# Mutating a minibinder against ribosomal RNA large subunit methyltransferase H

The starting design is an 88-residue helical minibinder modelled against ribosomal RNA large subunit methyltransferase H from Aeromonadales.

Target sequence: MKILVIAVGTKMPSWVNEGINEYVKRMPAHIKLVFKEIEADKRGGRDSEERSMQREGRDIIAAIPKKSLVIALDEHGKEHTSMELAKKIASWQSCSMDITLLIGGPNGLSAECKAMAQELWSLSKLTLPHPLVRVFLAETIYRAWSIDAGLPYHRE

Starting binder: MRFFGASEEELRELMRREVRRLKRLPEGRSVEEAASPVAGQAAAYRASLKSGRPIRDLMRFALSVAIEELREEGLDDRADRLERARRS

In silico complex, binder last:
Amino acid sequence: MKILVIAVGTKMPSWVNEGINEYVKRMPAHIKLVFKEIEADKRGGRDSEERSMQREGRDIIAAIPKKSLVIALDEHGKEHTSMELAKKIASWQSCSMDITLLIGGPNGLSAECKAMAQELWSLSKLTLPHPLVRVFLAETIYRAWSIDAGLPYHRE
Amino acid sequence: MRFFGASEEELRELMRREVRRLKRLPEGRSVEEAASPVAGQAAAYRASLKSGRPIRDLMRFALSVAIEELREEGLDDRADRLERARRS
Repeated sequence: MKILVIAVGTKMPSWVNEGINEYVKRMPAHIKLVFKEIEADKRGGRDSEERSMQREGRDIIAAIPKKSLVIALDEHGKEHTSMELAKKIASWQSCSMDITLLIGGPNGLSAECKAMAQELWSLSKLTLPHPLVRVFLAETIYRAWSIDAGLPYHRE
Repeated sequence: MRFFGASEEELRELMRREVRRLKRLPEGRSVEEAASPVAGQAAAYRASLKSGRPIRDLMRFALSVAIEELREEGLDDRADRLERARRS
């Protein structure tokens, strides 16, 4: 099973990649968690933020693998408990389903991207700085899998 | 303190940028929009309480910096809301 995270924005600080890799390296061999970056569109300026978001959205859509369950991260999406996510991971594994999660740029995901998604999720109310969203998502996925696998995981 | 290799100063600068963005957002948009900048920071902190210690420590530090920056920018009402949300 492959879980692909498509995120808008390159030039992340090195600690973002270190934080992501902390959880990617702990995933089991049969679950590949991979992050792919899309370059943010700088042409839009303030007067055409919508156009920049749309151009970013077309690049995102082009990067979505065929036959993938697409999930968009959106502030209006459904929040899930760690137990609910564990059940989803179990279901995806049993169906050998590939998953693609979309993280938009500063202006969010285009309507076209959201229309591609079968589900909309909220990790938080989208006021997190973008680098923190990536690290938090990686931990959230690992945590959900660790619950499904019955593994002890660091506790508060 | 370090968080996945980030220094405290790197995280402070990230949060300063976020607070400046929040300062530009109007308080009285829709109910959801008016609550979103401050409630979003508090909700992210609460969501992190179920996470492992590295994430909890990161989000606790980020929230503390956000509160400090809001007070330095003269936004005490927003800072008070974040402090109350952290404790509830």

All structures and outcomes here are computed, and none has been confirmed by experiment.

The binder's first helix and preceding loop cover a largely nonpolar patch. F4 lies against target E18, G19, E22, Y23 and V135, and L14 against target W15, P129, P131 and L132. From the third helix, I55, L58 and M59 reach a surface including target L128, L132 and F136, while loop residues S51 and G52 hydrogen-bond to target E139.

Each candidate mutates the parent sequence, meaning the best binder so far. Mutated positions always belong to the binder.

## 1. F3Y/I55P

F3 grazes target W15, and I55 rests on target Y23, F136 and E139. Predicted affinity falls sharply with these mutations, and no reliable complex emerges. Proline may distort the third helix, although its effect cannot be separated from that of F3Y.

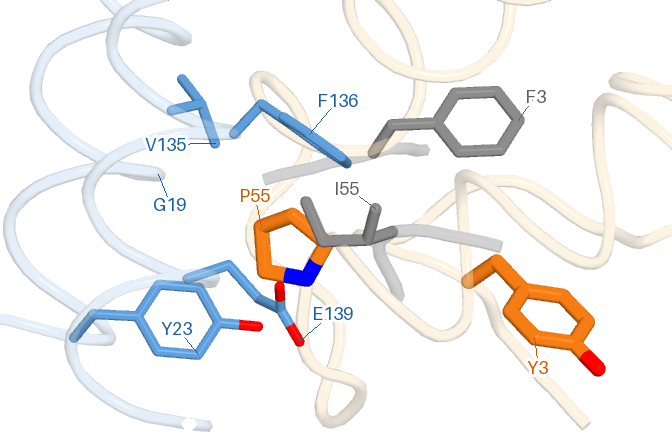
F3Y/I55P near target Y23, F136 and E139, with old side chains gray, new ones orange and target residues blue. Each close-up shows one of several predicted models, with close polar atoms joined by dashes; the description keeps to bonds found in a majority of the models.

## 2. G40L/K50M

In the second helix, G40 lightly contacts target K125 and T127, and K50 brushes target S82 and R143. The calculation strongly disfavors the pair and leaves the binder's placement uncertain. Leucine may not fit where glycine sits.

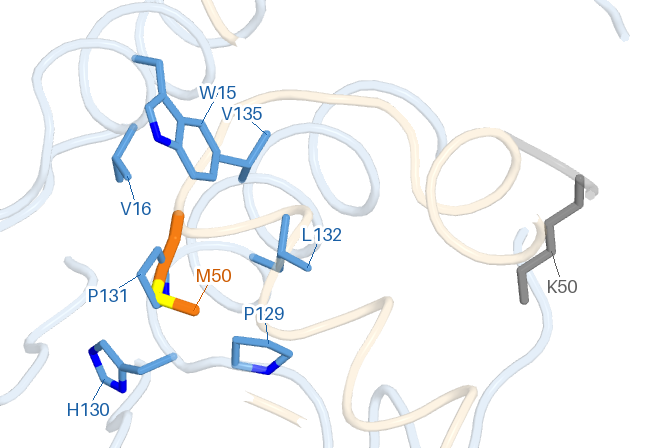
K50M overlaid on the parent's pose, with target W15, P129 and L132.

## 3. E10F/A47Y

E10 in the first helix skims target W15, as A47 in the second does target F136. By the model, this candidate is much less likely to bind. Aromatic rings can stack, but without a dependable structure the cause of the loss stays open.

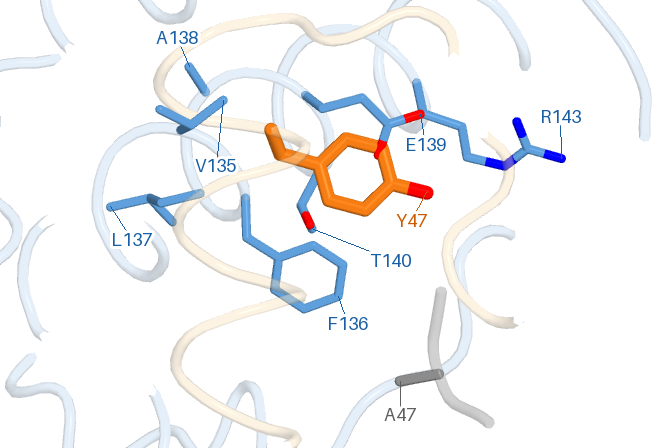
A47Y overlaid on the parent's pose, with target F136, E139 and R143.

## 4. S36D/K50R

On the second helix, S36 has no consistent partner and K50 only just reaches target S82 and R143. Predicted affinity rises, and this becomes the parent sequence. D36 grazes target L126 and R50 target R143, contacts too faint to explain the gain.

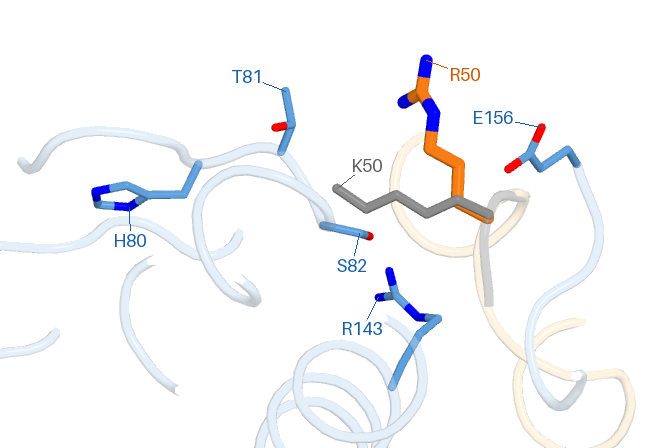
K50R near target S82, R143 and E156.

## 5. A6Y/S51Y

Both positions lie in loops, A6 against target W15 and S51 hydrogen-bonded to target E139. The candidate is heavily disfavored by the calculation and finds no convincing fit. Tyrosine may be too bulky for either site.

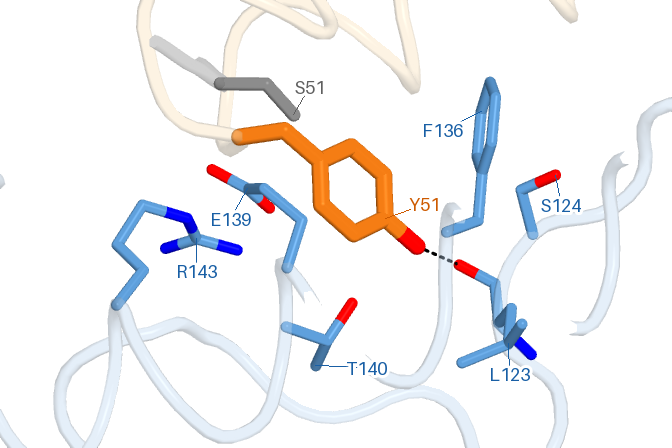
S51Y near target F136, E139 and R143.

## 6. A34L/I55M

A34 in the second helix brushes target H76, while I55 rests on target F136 and E139. The model finds this candidate more likely to bind, and both mutations are kept. L34 now meets target K125 and M55 adds target V135, although binder G52 loses its hydrogen bond to target E139. Extra nonpolar packing at either site may outweigh that loss.

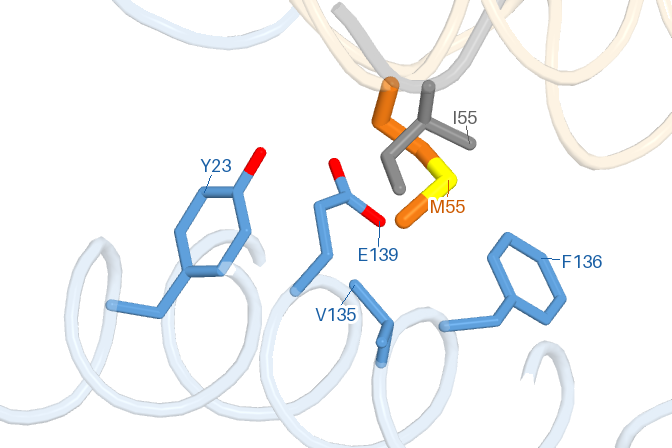
I55M with target Y23, V135, F136 and E139.

## 7. P37L

P37, in the second helix, has marginal contact with target T127. The calculation favors the mutation, which joins the parent sequence. L37 only skims target T127 and P129, but binder R29 gains a salt bridge to target E49, and D36 a backbone hydrogen bond to target T127. Removing proline may let the helix settle better, even though D36 approaches the like-charged target E75 and binder L14 leaves target L132.

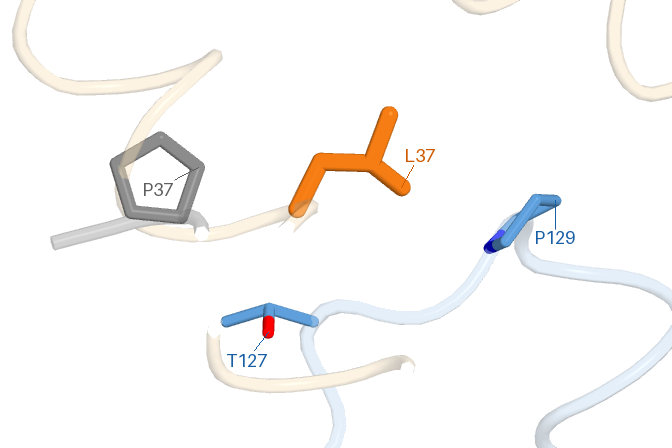
P37L beside target T127 and P129.

## 8. R50K/S51G

R50 now lies against target H154 and R155, bonding backbone to backbone with the latter, and S51 hydrogen-bonds to target E139 and R143. Predicted affinity is essentially unchanged, so the parent stays. K50 and G51 make only light contacts, but binder L14 regains target L132, and binder R56 trades its closeness to the like-charged target R155 for a hydrogen bond to the target's E156 backbone. These shifts may cancel out.

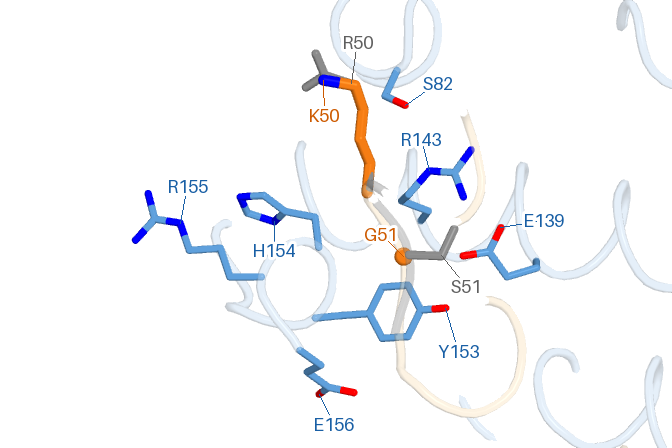
R50K/S51G with target E139, R143, H154 and R155.

## 9. A44V/S51D

A44 in the second helix sits against target L128 and F136, and S51 bonds to target E139 and R143. Predicted affinity drops steeply, with no trustworthy arrangement of the complex. Aspartate may repel target E139, or valine may crowd a tight site.

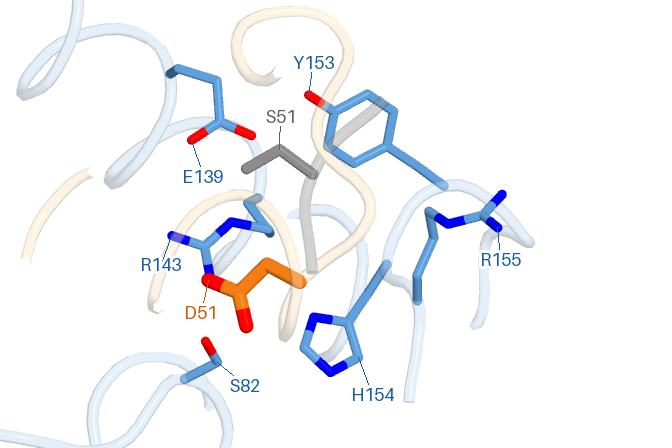
S51D overlaid on the parent's pose, with target E139, R143 and Y153.

## 10. E10R

This mutation reverses the charge of a residue at the fringe of target W15. The result is less likely to bind, by the model. R10 still only grazes the ring, while binder A44 loses target F136 and binder R50 its packing against target R155. The local contact does not explain the decline.

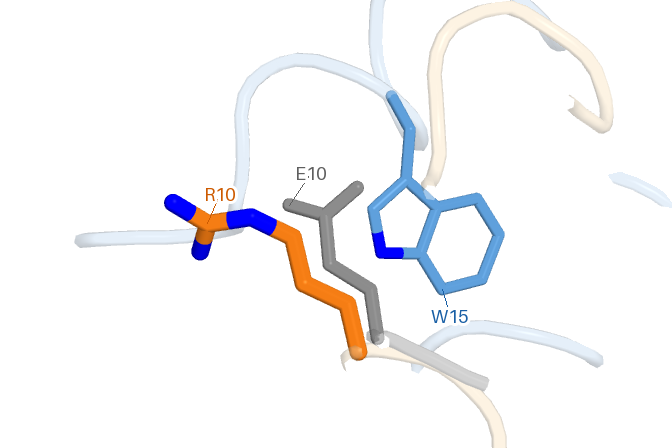
E10R beside target W15.

## 11. A43T

A43 in the second helix nestles against target S124. The calculation disfavors threonine here. T43 holds no stable target contact, perhaps because its branched side chain suits the space and the helix less well.

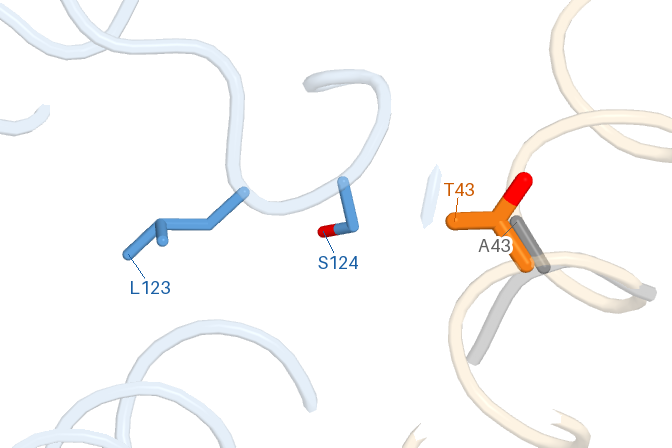
A43T near target L123 and S124.

## 12. D36L/R50K

D36 lies near target E75 and meets target T127 through packing and a backbone hydrogen bond, while R50 engages target H154 and R155. Binding becomes far less likely in the model, which cannot place the binder reliably. Lysine at position 50 is tolerated in candidate 8, so suspicion falls on L36, though it is not tested alone.

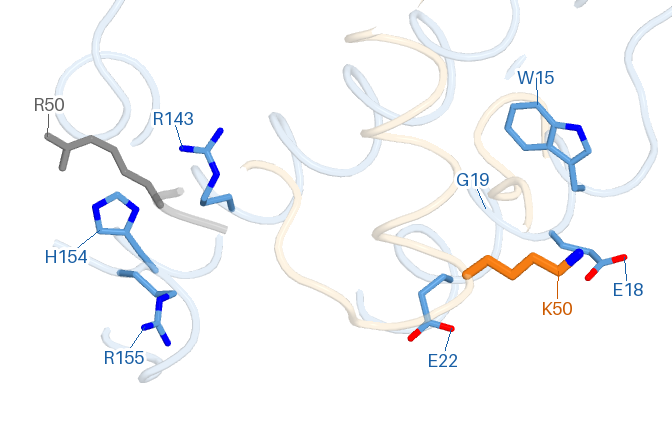
R50K overlaid on the parent's pose, with target R143, H154 and R155.

## 13. D36T/L49W

D36, against target T127, changes along with L49, a second-helix residue that brushes target R155. A large fall in predicted affinity follows, and the complex is poorly defined. Either the loss of aspartate or the bulk of tryptophan could be responsible.

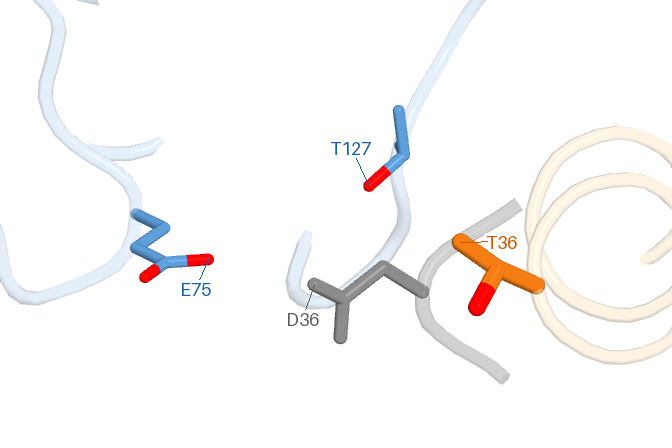
D36T with target E75 and T127.

## 14. Q41A/V65A

Q41 in the second helix leans on target L128, and V65 in the third has no regular target contact. Predicted affinity rises, and both mutations carry forward. A41 hardly reaches target L128, which binder M59 now engages. Binder L14 recovers target L132, while A44 loses target F136. A smaller residue at position 41 may let its neighbors close in, but V65A could also contribute.

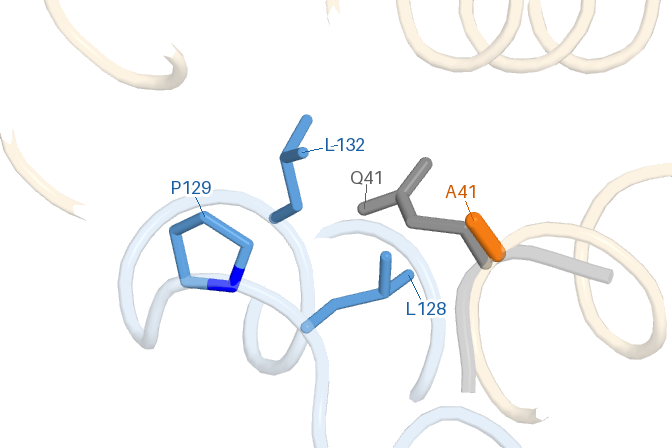
Q41A near target L128, P129 and L132.

## 15. L14V/M59L

L14 spans target W15, P129, P131 and L132, and M59 bridges target L128 and F136. This pair is strongly disfavored by the calculation. V14 retains only target P129 and L59 only target F136, and binder R50 loses its backbone bond to target R155. The shorter side chains probably cannot fill the nonpolar surface.

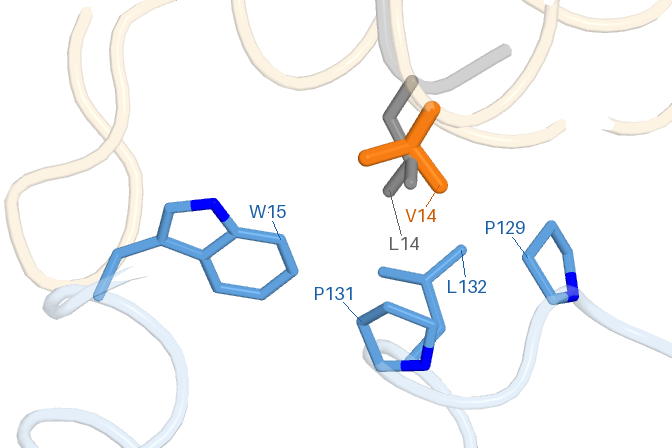
L14V with target W15, P129, P131 and L132.

## 16. L14V/A41I

L14, on the patch around target W15, is again shortened, while A41, at the edge of target L128, is enlarged. Predicted affinity falls. V14 keeps only target P129 and P131, I41 adds little contact, and binder M59 loses target L128 and F136. This again suggests that leucine's reach matters, although isoleucine may also displace M59.

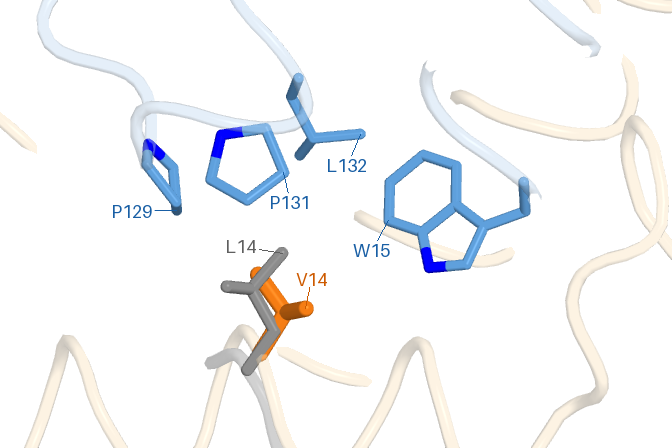
L14V beside target W15, P129, P131 and L132.

## What the target wants from a binder

The best design is candidate 14, which carries A34L/S36D/P37L/Q41A/K50R/I55M/V65A. Its interface is confidently modelled, and its predicted affinity is far above that of the starting design.

Final binder: MRFFGASEEELRELMRREVRRLKRLPEGRSVEELADLVAGAAAAYRASLRSGRPMRDLMRFALSAAIEELREEGLDDRADRLERARRS

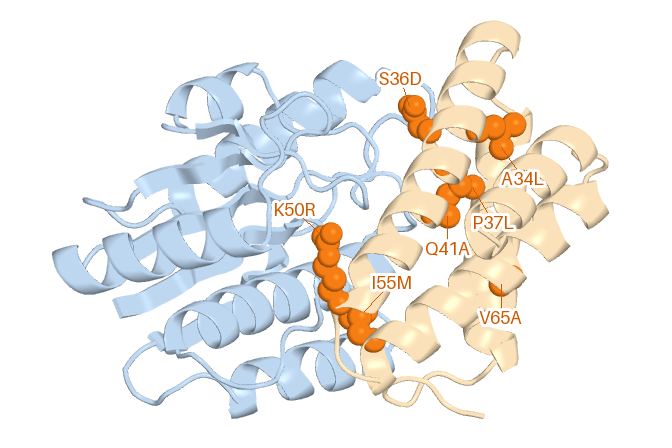
The final complex, with the target pale blue, the binder pale orange and mutated side chains as orange spheres.

The predictions favor a nonpolar core with enough reach: binder F4 on target Y23 and V135, leucine at 14 across target W15, P129, P131 and L132, and flexible methionines at 55 and 59 around target F136. Along the second helix they favor leucine over proline at 37 and small side chains at 41 and 43.

The favored polar rim includes binder R29 paired with target E49, D36 at target T127, and R50 along target H154 and R155. Binder S51 bonds to target E139, although glycine is tolerated there alongside R50K.

The calculation disfavors arginine at 10 and threonine at 43. Less certainly, since the evidence comes from paired mutations, it also argues against shortening 14 or 59, proline at 55, leucine or threonine at 36, tyrosine or aspartate at 51, and added bulk at 40, 44 or 47.